Researcher: How does a small helical binder grip a mostly greasy surface with only scattered polar groups? The target is succinate dehydrogenase from Rhodobacterales, possibly just one domain.

Target sequence: MRRVTLIIASLAALGACSELSAEGDRIARASAKGVVNGVVANQFPGMNVAPITDCIIDNAAISEVYMIAEAAVVGPTPATSQLILDIAQRPATVECAANTALDSVLLGVR

Starting minibinder: SPELEKAVRRAKGQARFARILAEFAKKTGSKKLAKKLKEVLKVLIEYYEKTIEEYGPDNEELKGYLAEAKATLEYLESN

A model of the two together, with the target as the first chain:
């Protein structure tokens, strides 16, 4: 009876680690968004680039998100910018941008 | 003029974005994207032409972005 209780407590600890990892991923994505938005805004001046930024984050591997998030703290480098541009060129990212950001181009015209 | 400066900055971003999407549409063979992008480019070209006529007949930057937009449209219209 006491040994079964200890096993149940161990399983609960594993669940807590999974929830912490998911929260860490959300924080990393939020931190990376600022860095990505700065890089994208430099490429497309005068546009609302938020939809393009979102497409890049959504199509980045989690390890890439963490690398970009680190740049929010330590400062972006040319390697940071190149990584973001590489993700931006992926077919899935461009398709996302085409579907979500094309209206941004139209809204900029009078 | 402040309006012309804003239009030039916006045209830079718009022309670049349209060109990237045009290259992607041709690479992937997406006729839906190409059609939608042609429609957007025609609107942008008309807007740039009117802006040049009204505010900036001597603005070489905006004329350059107009030429770029026209080239992108021609690229999409080619086979």
């Amino acid at each position: 009876m006491r040994r079964v209780t200890l096993i149940i407590a161990s399983l609960a600890a594993l669940g807590a680690c999974s929830e912490l990892s998911a929260e860490g991923d959300r924080i990393a994505r939020a931190s990376a968004k600022g860095v990505v938005n700065g890089v994208v805004a430099n490429q497309f001046p005068g546009m609302n680039v938020a939809p393009i930024t979102d497409c890049i984050i959504d199509n980045a591997a989690i390890s890439e998100v963490y690398m970009i998030a680190e740049a929010a703290v330590v400062g972006p480098t040319p390697a940071t910018s190149q990584l973001i541009l590489d993700i931006a060129q992926r077919p899935a990212t461009v398709e996302c941008a085409a579907n979500t950001a094309l209206d941004s181009v139209l809204l900029g015209v009078r | 003029s402040p309006e012309l400066e804003k239009a030039v900055r916006r045209a830079k971003g718009q022309a670049r974005f349209a060109r990237i999407l045009a290259e992607f549409a041709k690479k992937t063979g997406s006729k839906k994207l190409a059609k939608k992008l042609k429609e957007v480019l025609k609107v942008l070209i008309e807007y740039y032409e009117k802006t040049i006529e009204e505010y900036g007949p001597d603005n070489e930057e905006l004329k350059g972005y107009l030429a770029e937009a026209k080239a992108t449209l021609e690229y999409l219209e080619s086979n």

Modeller: It has to fit nonpolar side chains against that surface while satisfying any polar groups it covers. Binder helices 1 and 2 face the target's loop at F44 to M47 and its helical stretch from P91 to V109. Every structure and binding outcome here is a prediction from modelled complexes, not a measurement.

Researcher: What does T51V do in binder helix 2?

Modeller: It gives a poorer predicted binder. T51 has no lasting contact with the target, yet swapping its hydroxyl for a methyl leaves the complex without a reliable placement. The contacts don't explain why.

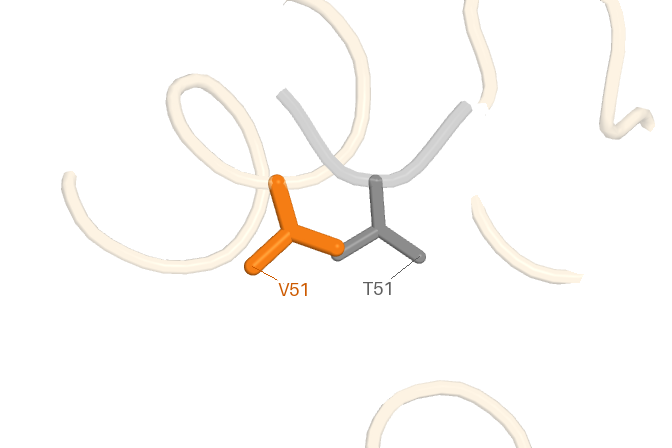
T51V, with the old side chain gray and the new one orange; target residues, blue in these close-ups, are too distant to appear. In every panel, a dashed line is a polar contact in that particular model; the description keeps to bonds found in a majority of the models.

Researcher: And K36R, in the same helix?

Modeller: This variant is a better predicted binder and becomes the baseline. Arginine keeps lysine's contact with target L102 and adds a salt bridge to target D103, although binder L44 loses target V109. The longer reach and broad charged tip probably suit an acid beside a greasy patch.

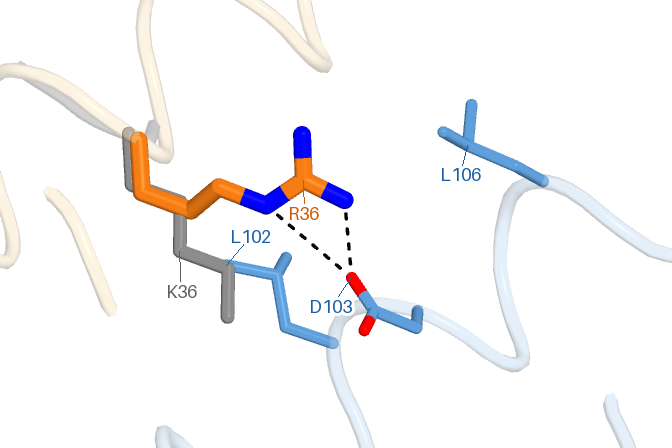
K36R with target L102, D103 and L106.

Researcher: What about F17L/F24A in helix 1, together with V43I in helix 2?

Modeller: The result is a much poorer predicted binder. In the baseline, F17 nestles among target F44, M47, I52, A97, A101 and V105, F24 covers target P91, V94 and E95, and V43 meets target L106. The variant has no dependable docking position. Losing both rings plausibly costs packing, but no single mutation can be blamed.

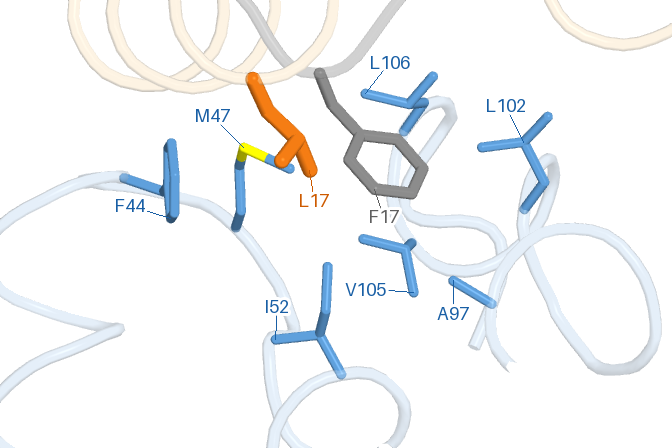
F17L with target F44, M47, I52, A97, L102, V105 and L106.

Researcher: Suppose the only mutation is F17M.

Modeller: That is a poorer predicted binder. Methionine still reaches target F44, M47, A101 and V105, but not I52 or A97. Binder L21 gains target L102 and R36 hydrogen-bonds to target N99, without making up the difference. A flexible chain seems to fill this hollow less fully than a ring.

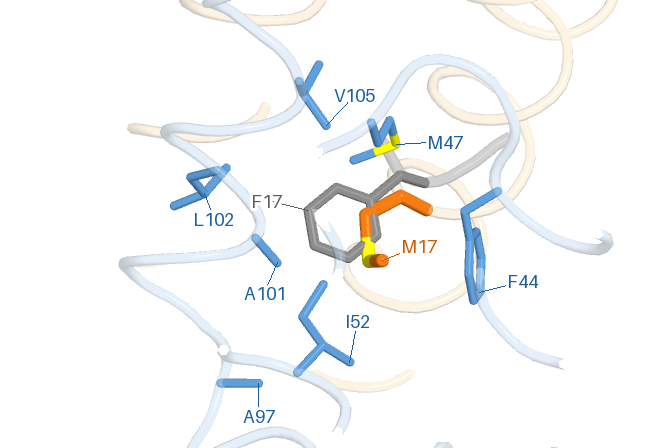
F17M with target F44, M47, I52, A97, A101, L102 and V105.

Researcher: How does R16K/A18L/L33D fare, spanning both helices?

Modeller: It is a better predicted binder, and all three mutations carry forward. In helix 1, K16 keeps arginine's contacts with the target's Q43 side chain and F44, but drops the hydrogen bond to the Q43 backbone. L18 reaches target V105, where alanine had no stable contact. In helix 2, L33 rested on target A98, whereas D33 only grazes A98 and N99. Binder R36 now hydrogen-bonds to the A98 backbone, and L44 loosens from V105. The extra nonpolar contact may help, but the credit belongs to the set.

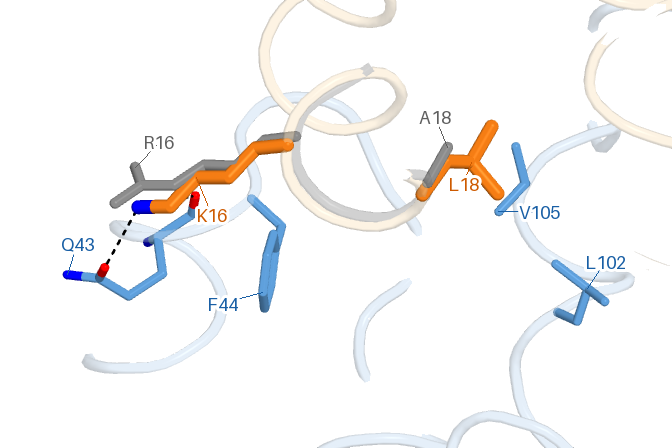
R16K and A18L with target Q43, F44, L102 and V105.

Researcher: What happens with R10Y, early in helix 1?

Modeller: It makes a far poorer predicted binder. Both residues touch target G46, but only arginine hydrogen-bonds to the backbone of target G108. That suggests the position needs a long, flexible hydrogen-bond donor.

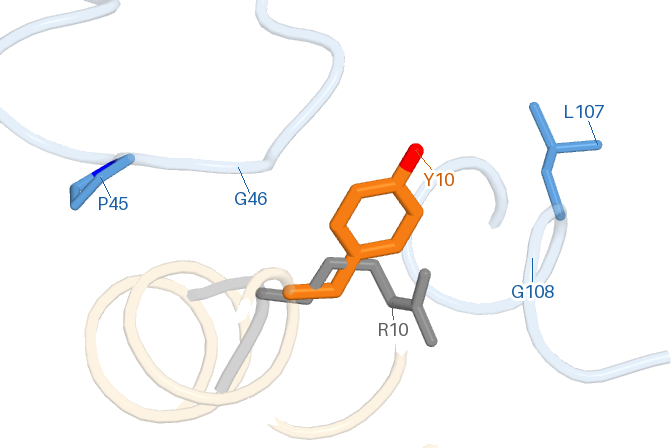
R10Y with target P45, G46, L107 and G108.

Researcher: And K16Y, further along?

Modeller: This variant is a much poorer predicted binder. Tyrosine lies against target Q43 and F44 but loses the hydrogen bond to Q43 that both lysine and arginine make. That loss may outweigh the gains elsewhere, where binder F17 meets target L102 and R36 recovers its salt bridge to D103.

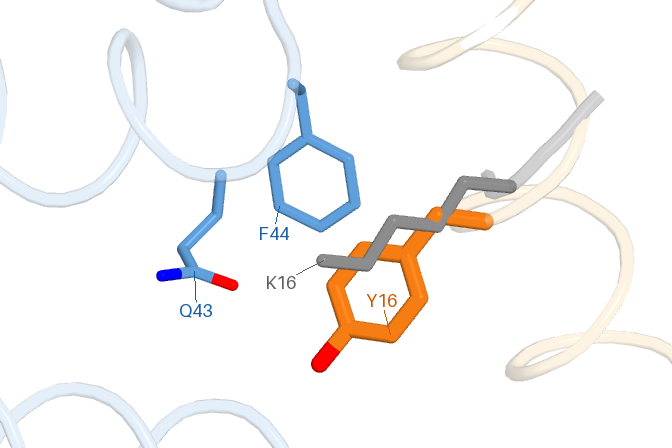
K16Y with target Q43 and F44.

Researcher: What does E39D change in helix 2?

Modeller: It is about as good a predicted binder as the baseline, which stays in place. Neither acid makes lasting contact with the target, so shortening the side chain at constant charge apparently matters little.

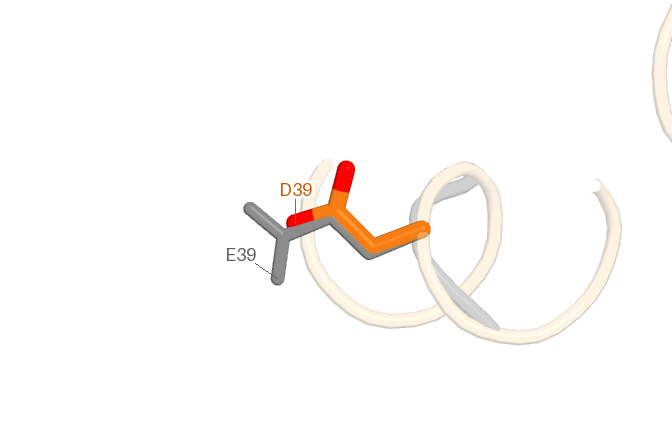
E39D, with no target residue near enough to draw.

Researcher: Take I20L in helix 1 with L44F/Y47M in helix 2.

Modeller: Together they yield a far poorer predicted binder. L20 touches target F44 as isoleucine did. Binder position 44 goes from brushing target V105 and V109 to pressing on V105, while position 47 trades V109 for V105. The binder shifts: F24 gains target A88 and Q89, L21 moves from A98 to A97, and F17 loses A97 and V105. Crowding near V105 could be responsible, though these mutations can't be separated.

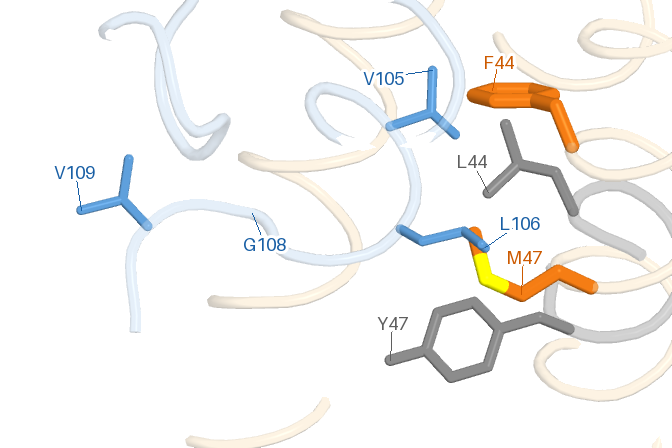
Y47M and L44F with target V105, L106, G108 and V109.

Researcher: What about F17G in helix 1?

Modeller: Glycine makes it a much poorer predicted binder, with no trustworthy placement. The ring that bridged the target's loop and helices is gone, and glycine also tends to weaken helices. As with methionine, an underfilled hollow is a likely cause.

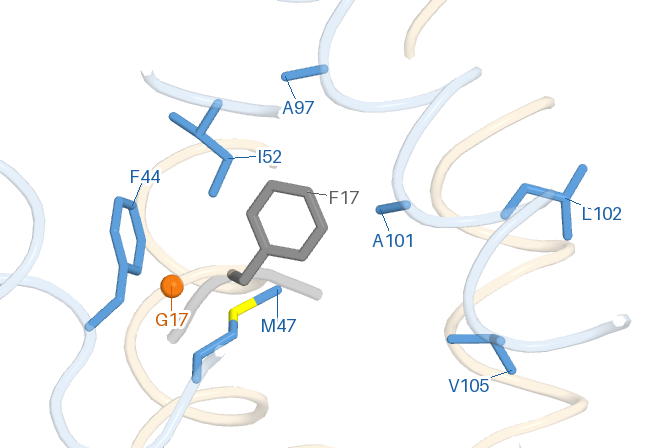
F17G with target F44, M47, I52, A97, A101, L102 and V105.

Researcher: And R36Y in helix 2?

Modeller: A far poorer predicted binder results. Tyrosine keeps target L102 and hydrogen-bonds to D103, but gives up arginine's bond to the A98 backbone. Binder V40 loses target V105, while R9 gains P45. A rigid, neutral ring probably suits the neighbourhood of D103 less than a flexible cation.

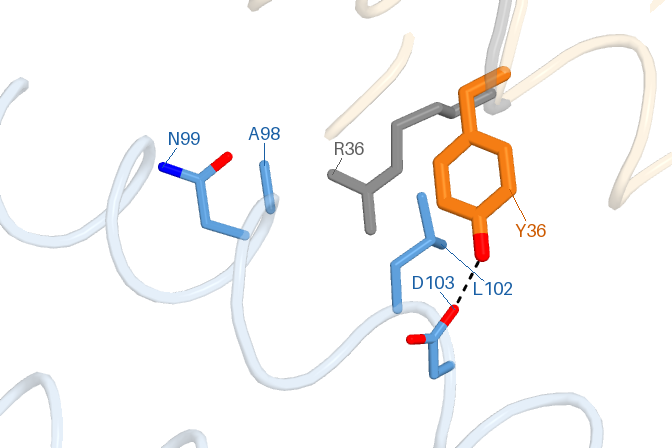
R36Y with target A98, N99, L102 and D103.

Researcher: How does R10F compare, in helix 1?

Modeller: It is a much poorer predicted binder, and its position on the target is uncertain. Arginine touches target G46 and donates a hydrogen bond to the G108 backbone, which a phenyl ring cannot do. Together with tyrosine, this points to that bond mattering.

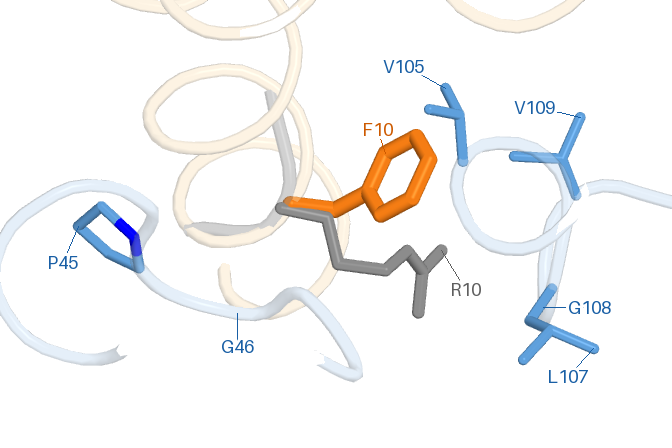
R10F laid onto the baseline's pose, with target P45, G46, V105, L107, G108 and V109.

Researcher: What does K12R do nearby?

Modeller: The variant is a poorer predicted binder. Both residues are positive and both lean on target P45, so the contacts leave the difference unexplained.

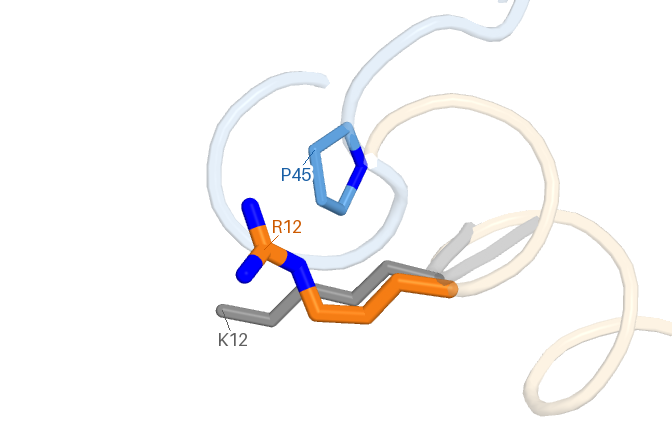
K12R with target P45.

Researcher: And L44V in helix 2?

Modeller: This one is a better predicted binder and becomes the baseline. Valine, like leucine, only skims target V105 and V109. The changes lie elsewhere: binder R9 gains target P45, L21 gains L102, and R36 exchanges its A98 backbone bond for the D103 salt bridge. Binder Q14 loses its hydrogen bond to the V105 backbone. The smaller side chain may let the helices settle differently.

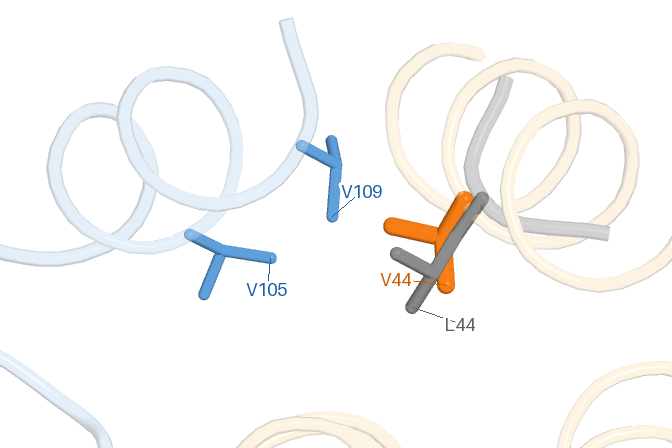
L44V with target V105 and V109.

Researcher: What about Q14N in helix 1?

Modeller: It gives a far poorer predicted binder. Glutamine spans target M47 and V105, while asparagine, one methylene shorter, keeps only V105. Binder F17 picks up target L102, but reaching the loop seems to matter more.

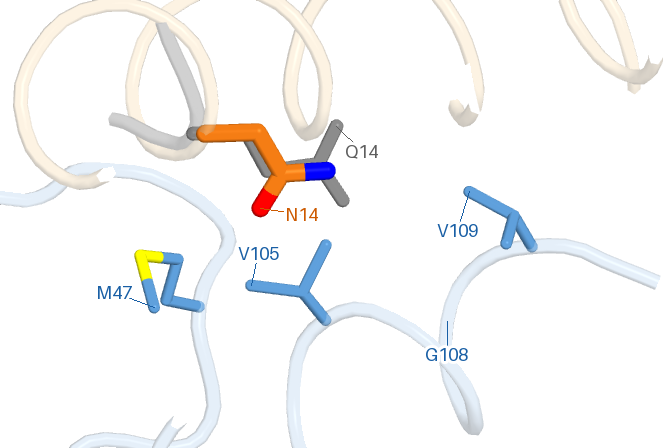
Q14N with target M47, V105, G108 and V109.

Researcher: And L18F, a turn along?

Modeller: That variant is a poorer predicted binder. Leucine now only brushes target L102 and V105, whereas phenylalanine sits firmly against both. Binder R10 also gains target G46, and F17 gains L102. The added contacts don't account for the decline.

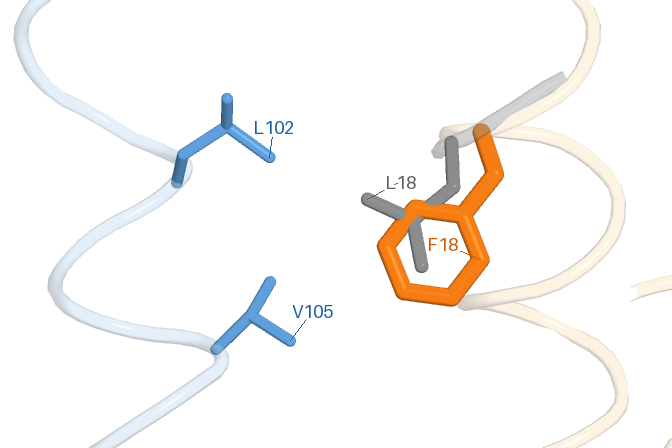
L18F with target L102 and V105.

Researcher: Which design comes out best overall?

Modeller: The one carrying R16K/A18L/L33D/K36R/L44V. It is a far better predicted binder than the start, with a confidently modelled interface.

Final sequence: SPELEKAVRRAKGQAKFLRILAEFAKKTGSKKDAKRLKEVLKVVIEYYEKTIEEYGPDNEELKGYLAEAKATLEYLESN

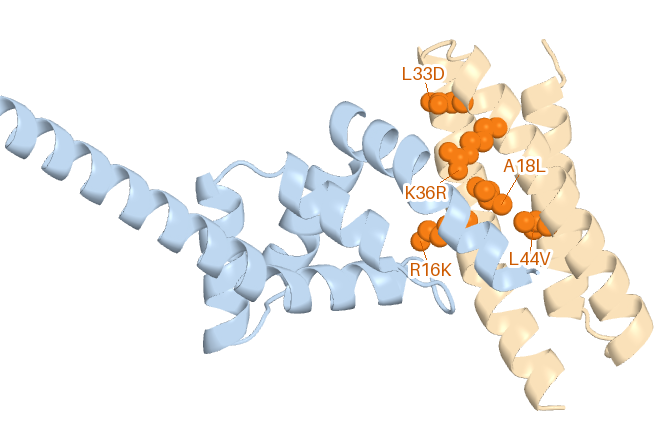
The final complex, with the target pale blue, the binder pale orange and side chains that differ from the start as orange spheres.

Researcher: So what does this target want from a binder?

Modeller: The predictions favor a nonpolar core centred on binder F17, whose ring fills the hollow between target F44, M47, I52 and the helix bearing A101. Binder I20, L21, F24, L37, V40, V43 and Y47 extend that surface, though their individual contributions aren't isolated.

Around it, they favor long, flexible polar side chains on the binder: R10 for the target's G108 backbone, Q14 to span M47 and V105, K16 for Q43, and R36 for D103. Lysine is preferred to arginine at binder position 12, leucine to phenylalanine at 18, and valine to leucine at 44.

They disfavor shrinking binder F17 or Q14, putting aromatic rings at 10, 16 or 36, and replacing T51 with valine, even though it makes no lasting target contact. Added contact alone does not reliably make a better predicted binder.